# Binding an HD domain-containing protein with a minibinder

The site on this HD domain-containing protein poses a mixed chemical problem: aromatic and aliphatic side chains lie among both positive and negative charges. A binder has to cover the greasy surface without stranding charged groups away from water or a partner.

Target sequence: MEPAQRIRIVGWLQERLPVEALNDALGTEKRVVELAQQFRFSGDTIVKVATAALLHNCATCFSVDELRLHPDAEDPHMSDFDRMSALSLRSFAAASIARREFRVGDNETLNAIRYHATGRAGMGTVEKLVCVAHKMQQNRKNPLFLDKVMRFIHYGDPDTLDGALMYLFDSQISYDLGVNELIHPRSVEARNELLLSLKARLAEGQRRPNRVGQWSSV

Starting binder, 66 residues: MERPPGLESLQAFIELYPDPFRARLSAGSPDAAEALELLERAAAGEYTAEDEERSRRVTSRLLRAL

Here is the predicted structure of the unmutated complex.
Amino acid sequence: MEPAQRIRIVGWLQERLPVEALNDALGTEKRVVELAQQFRFSGDTIVKVATAALLHNCATCFSVDELRLHPDAEDPHMSDFDRMSALSLRSFAAASIARREFRVGDNETLNAIRYHATGRAGMGTVEKLVCVAHKMQQNRKNPLFLDKVMRFIHYGDPDTLDGALMYLFDSQISYDLGVNELIHPRSVEARNELLLSLKARLAEGQRRPNRVGQWSSV
Amino acid sequence: MERPPGLESLQAFIELYPDPFRARLSAGSPDAAEALELLERAAAGEYTAEDEERSRRVTSRLLRAL
Repeated sequence: MEPAQRIRIVGWLQERLPVEALNDALGTEKRVVELAQQFRFSGDTIVKVATAALLHNCATCFSVDELRLHPDAEDPHMSDFDRMSALSLRSFAAASIARREFRVGDNETLNAIRYHATGRAGMGTVEKLVCVAHKMQQNRKNPLFLDKVMRFIHYGDPDTLDGALMYLFDSQISYDLGVNELIHPRSVEARNELLLSLKARLAEGQRRPNRVGQWSSV
Repeated sequence: MERPPGLESLQAFIELYPDPFRARLSAGSPDAAEALELLERAAAGEYTAEDEERSRRVTSRLLRAL
């Protein structure tokens, strides 16, 4: 992200967000940039995750009633379940603000904003990184929990990002069950897809090169 | 990082997924047994650079087998 664009985004947030929401945006950005750098992702990926992290909660300045009357409440990506959720309403409104106010045109960044809280089946790398960073930021006051997740992530093995994210979804789902809160269907789908994807890579890894002509994807 | 990242990741995997790990160990999983061997070698001060790569690989296999 160009320095001038970052200054414009942060200035816009400072004018509109409570200090706690601004700190969550900045903290999420710091965490996701560090993750992306440590995994050695491209500069283009770093720009996308930083932009999505800064903007993920930018619609916090709107009430639920305002969001329901906003044209973005009719976003075709939203389910009926999303329209009942203040967090989902804000997430989709934030993506619309990113597109209209900040000229964010790429779907990777916009989807990372839309689905940052719930995840979804079919998440790309940008979405996964933002989800992990956001969940870590939400748990910033739980250092023992964060320490386990951070020590588990091995930057030489991208599968540990998927494993960390699956653990973070499981932790959120367990918490929601314990406090009798709604569990978004996309979070269950995201968690299950991560599990199935890891299992599929196990099966592929067990097909070794001494059976070269039988690799399914050669 | 001051500690070997492969060893740290393996230890943390067991802390994140203790019940699946214990189930695999009870079922005779060679990967679960290797994980314990590597932890014992680390505790005994016998942990090598080769063991570091073993830890990374076994953690990957255990994760994929969840």

Structures and binding effects alike are predictions from modelled interfaces, not measurements. Each candidate makes one edit to the baseline, the best binder so far.

## 1. L63->S

What does serine do at this position in the binder's helix 4?

Result: L63->S is predicted to weaken binding greatly. The leucine packs against target F152, D159, G163 and L198, whereas the serine candidate has no reliable pose. A small polar side chain probably leaves this largely nonpolar pocket unfilled.

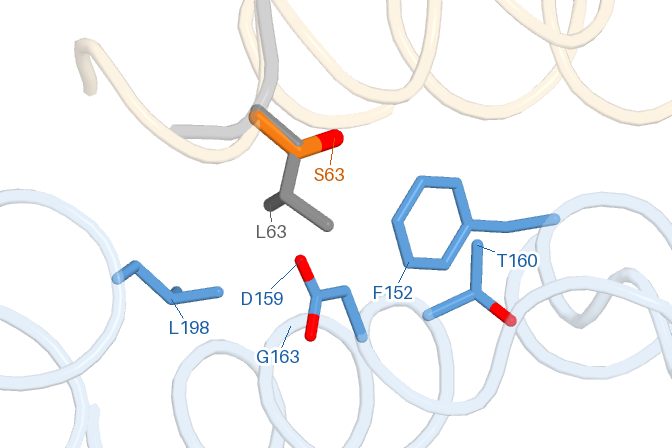
L63->S overlaid on the baseline pose, with the old side chain gray, the new one orange, and target residues including F152 and L198 blue. Throughout, dashed lines are the polar contacts of just the one model drawn; the text follows the consensus of the predictions, so the two can differ.

## 2. L63->N

How does asparagine fare in the same place?

Result: This candidate is much less likely to bind, by the model, and cannot be placed confidently. Asparagine approaches leucine in size, but burying its amide beside target F152 and L198 is probably costly.

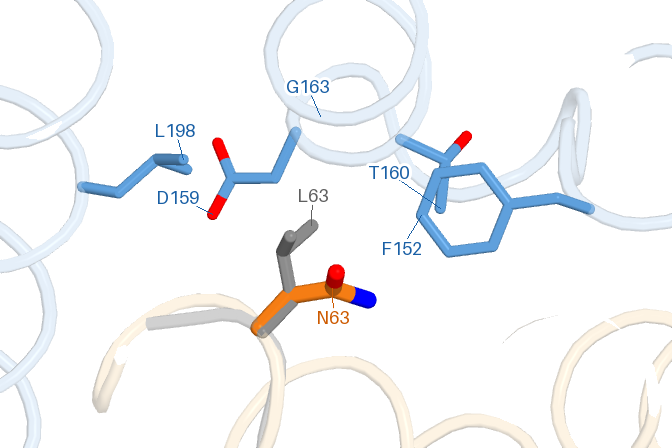
L63->N overlaid on the baseline pose, near target F152, G163 and L198.

## 3. R56->E

What follows from reversing a charge in helix 4?

Result: R56->E is expected to give a far weaker binder. The arginine rests against target H154; with glutamate, the pose is uncertain. Lost packing or repulsion from the target's acidic D157 and D159 could be responsible.

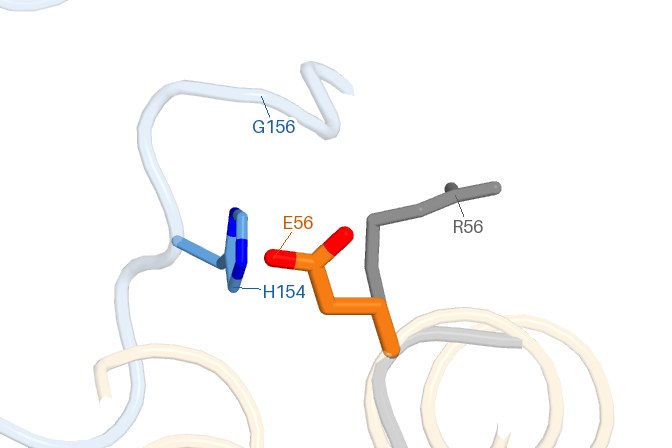
R56->E overlaid on the baseline pose, near target H154 and G156.

## 4. L63->Y

How does an aromatic ring compare with this leucine?

Result: The model makes binding far less likely with L63->Y. No dependable pose replaces leucine's fit between target F152 and L198, suggesting that a rigid ring is too bulky here.

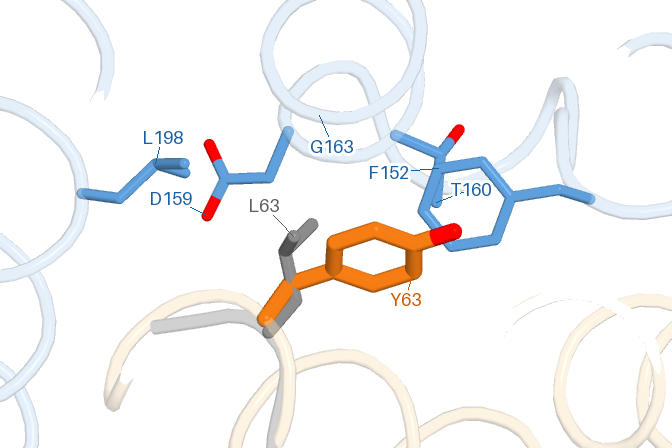
L63->Y overlaid on the baseline pose, near target F152, G163 and L198.

## 5. A12->V

What do two extra carbons do in helix 1?

Result: A12->V is predicted to weaken binding sharply. Alanine lies against target R151 and F152, and the valine candidate lacks a convincing pose. Branching may crowd this close approach, and valine also suits helices less well.

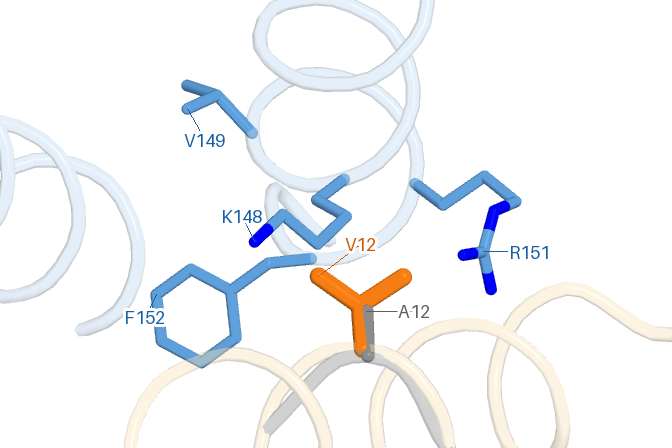
A12->V overlaid on the baseline pose, near target R151 and F152.

## 6. L16->V

What happens when a helix 1 leucine is shortened?

Result: The expected outcome is a weaker binder. Leucine touches target K148, F152 and Y167, but valine misses F152. Binder S9 also loses its packing on that ring, while binder E15 gains contact with K148. Poorer coverage of F152 is a plausible cause.

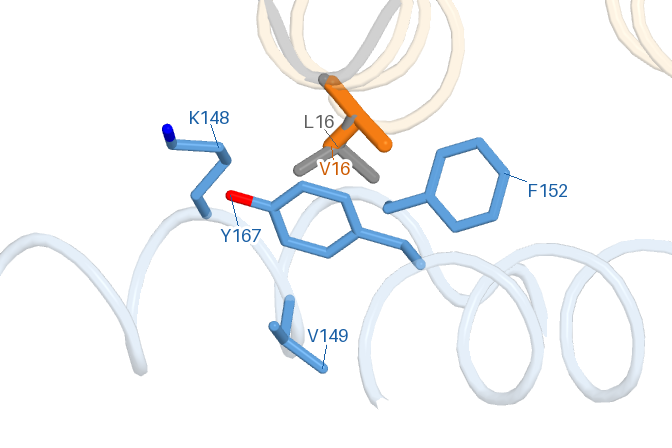
L16->V with target K148, F152 and Y167.

## 7. S60->R

What is the effect of a long, positive side chain here in helix 4?

Result: S60->R is predicted to strengthen binding and joins the baseline. Serine's hydrogen bond to target D157 gives way to arginine packing against both D157 and D159. Positive charge probably suits this acidic patch, although no salt bridge is modelled.

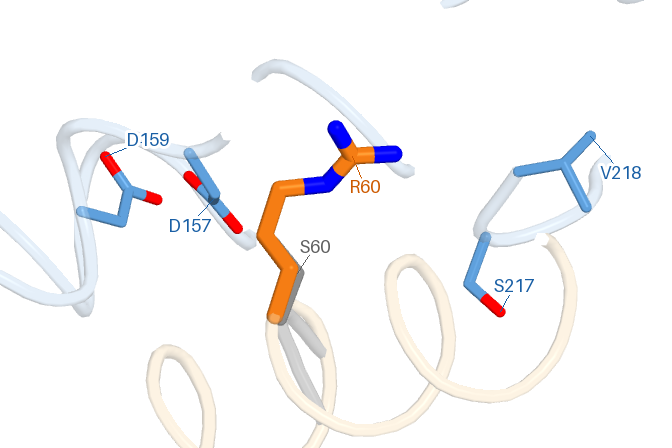
S60->R with target D157 and D159.

## 8. L63->W

With R60 in the binder, how does tryptophan fare at 63?

Result: This is expected to be a much weaker binder, and its placement is unresolved. Like tyrosine, tryptophan probably overfills the space leucine occupies over target G163, so hydrophobicity alone seems insufficient.

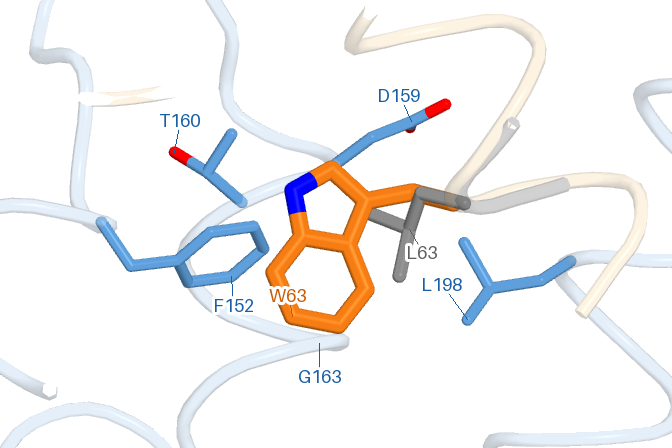
L63->W overlaid on the baseline pose, near target F152, G163 and L198.

## 9. L16->F

What does a phenyl ring do at binder position 16?

Result: L16->F makes binding much less likely, by the model. Leucine's contacts with target K148, F152 and Y167 give way to an uncertain pose. Despite its aromatic neighbours, the ring may be too broad and rigid.

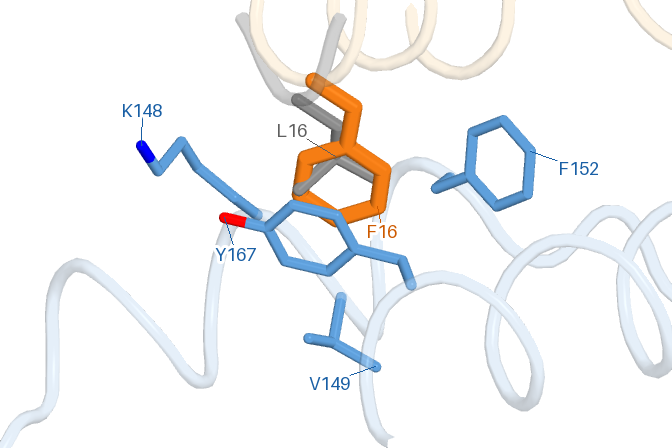
L16->F with target K148, F152 and Y167.

## 10. L16->M

How does methionine compare at that position?

Result: L16->M is expected to make a stronger binder and is carried forward. Methionine keeps the contacts with target K148, F152 and Y167, perhaps fitting better because it is flexible and unbranched. Binder Y17 loses hydrogen bonds to the target backbone at G163 and Y167, while binder R64 no longer sits close to the like charge of target R201.

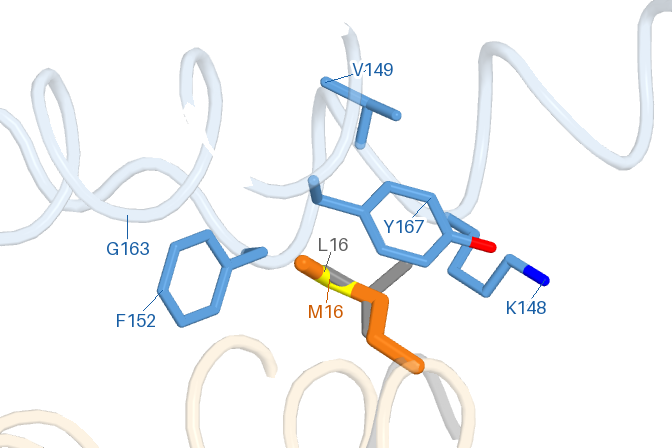
L16->M with target K148, F152, G163 and Y167.

## 11. L63->T

On the baseline containing M16, what does threonine do?

Result: Predicted binding weakens greatly, with no trustworthy pose. Shorter and more polar than leucine, threonine probably cannot bridge target F152 and L198.

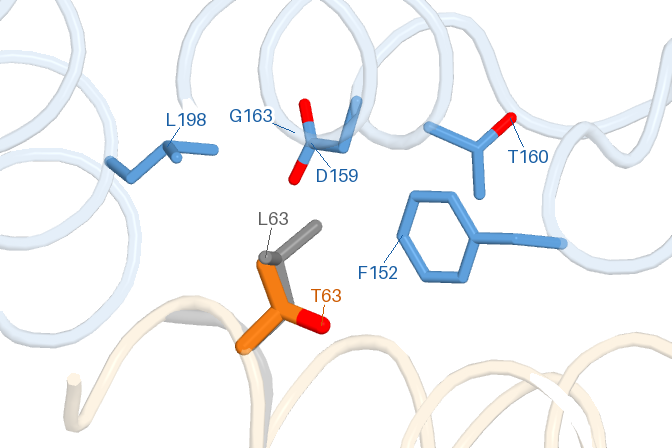
L63->T overlaid on the baseline pose, near target F152, G163 and L198.

## 12. Y17->F

What follows from removing a hydroxyl in the loop after helix 1?

Result: Y17->F leaves predicted binding about the same, so the baseline keeps tyrosine. Both rings pack on target Y167, and phenylalanine also reaches target M166. The hydroxyl appears dispensable in this baseline.

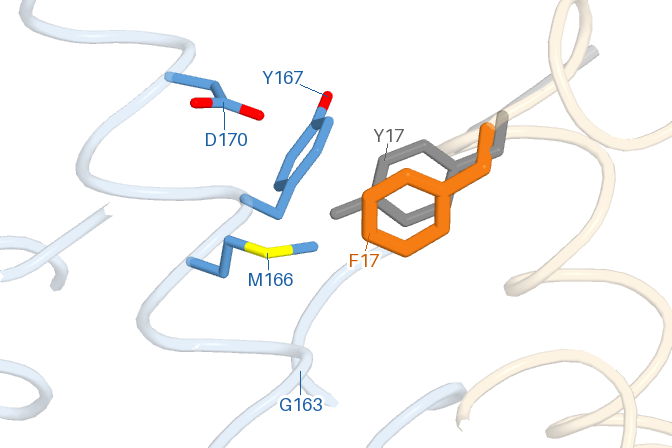
Y17->F with target M166 and Y167.

## 13. E8->Q

What happens when this helix 1 acid is neutralized?

Result: The candidate is about as likely to bind, by the model, and the baseline stands. Glutamine loses the salt bridge to target R151 but still packs against it. Binder E15 also pairs with R151, which may soften the loss.

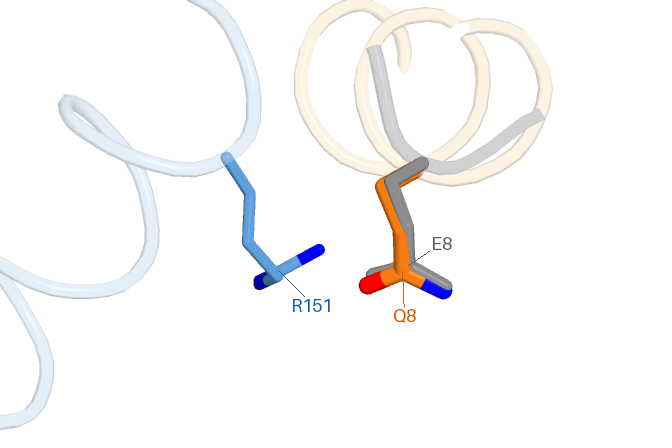
E8->Q with target R151.

## 14. L66->Y

How does tyrosine fare at the binder's C terminus?

Result: L66->Y is expected to yield a far weaker binder. Leucine only grazes target M166, L195 and K199, while tyrosine packs on M166. Binder Y17 gains a hydrogen bond to target D170, and binder R64 again approaches target R201. That repulsion may contribute, but the contacts do not explain so large a loss.

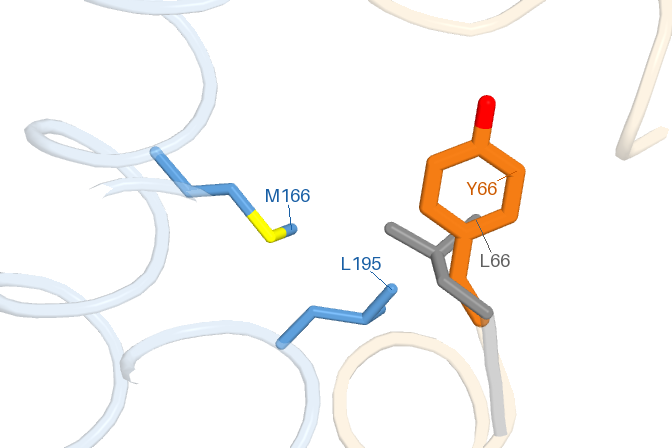
L66->Y with target M166 and L195.

## 15. G6->A

What does an added methyl group do early in helix 1?

Result: With G6->A the binder is more likely to bind, by the model, and the edit enters the baseline. Both residues merely brush target H154, and binder R64 moves near target R201, so contacts do not account for the gain. Alanine may instead steady the helix.

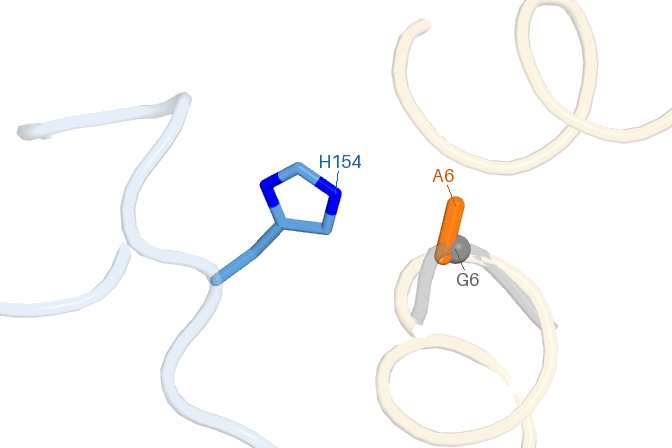
G6->A with target H154.

## 16. L63->T

How does threonine fare now that the binder has A6?

Result: L63->T is again predicted to weaken binding greatly, leaving the pose in doubt. A6 evidently cannot make up for leucine's fit against target F152, D159, G163 and L198.

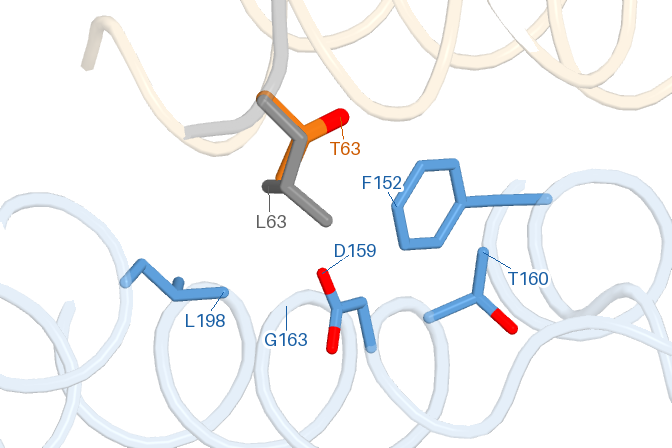
L63->T overlaid on the baseline pose, near target F152, G163 and L198.

## What this target wants

The best design combines S60->R, L16->M and G6->A. It has a confidently modelled interface and is expected to be a much stronger binder than the starting design.

Final binder: MERPPALESLQAFIEMYPDPFRARLSAGSPDAAEALELLERAAAGEYTAEDEERSRRVTRRLLRAL

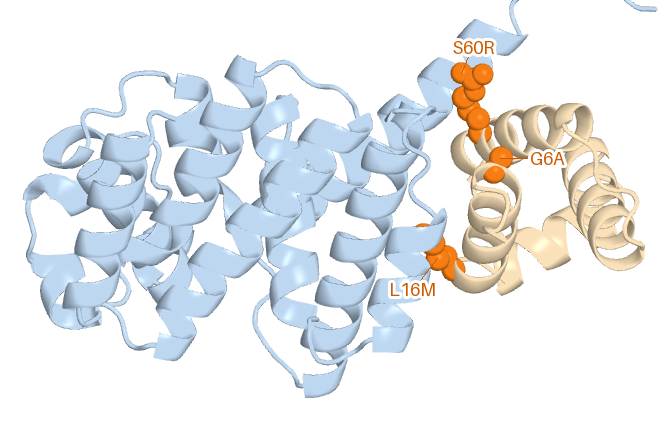
The final complex, with the target pale blue, the binder pale orange and the changed side chains as orange spheres.

The predictions favor closely fitted nonpolar side chains around target F152, which binder S9, A12, F13, M16 and L63 all contact. Binder position 63 prefers leucine to every polar or aromatic replacement tried. Position 12 prefers small alanine to valine, and position 16 prefers flexible methionine to leucine, with valine and especially phenylalanine best avoided.

On helix 4, the predictions favor arginine at binder position 60, beside target D157 and D159, and arginine over glutamate at 56, against target H154. Binder R64 forms a salt bridge with D159, and binder E15 forms one with target R151, though neither is edited here.

At the edges, the model prefers alanine to glycine at binder position 6 and disfavors tyrosine at 66. It tolerates either aromatic ring tried at 17, and glutamate or glutamine at 8.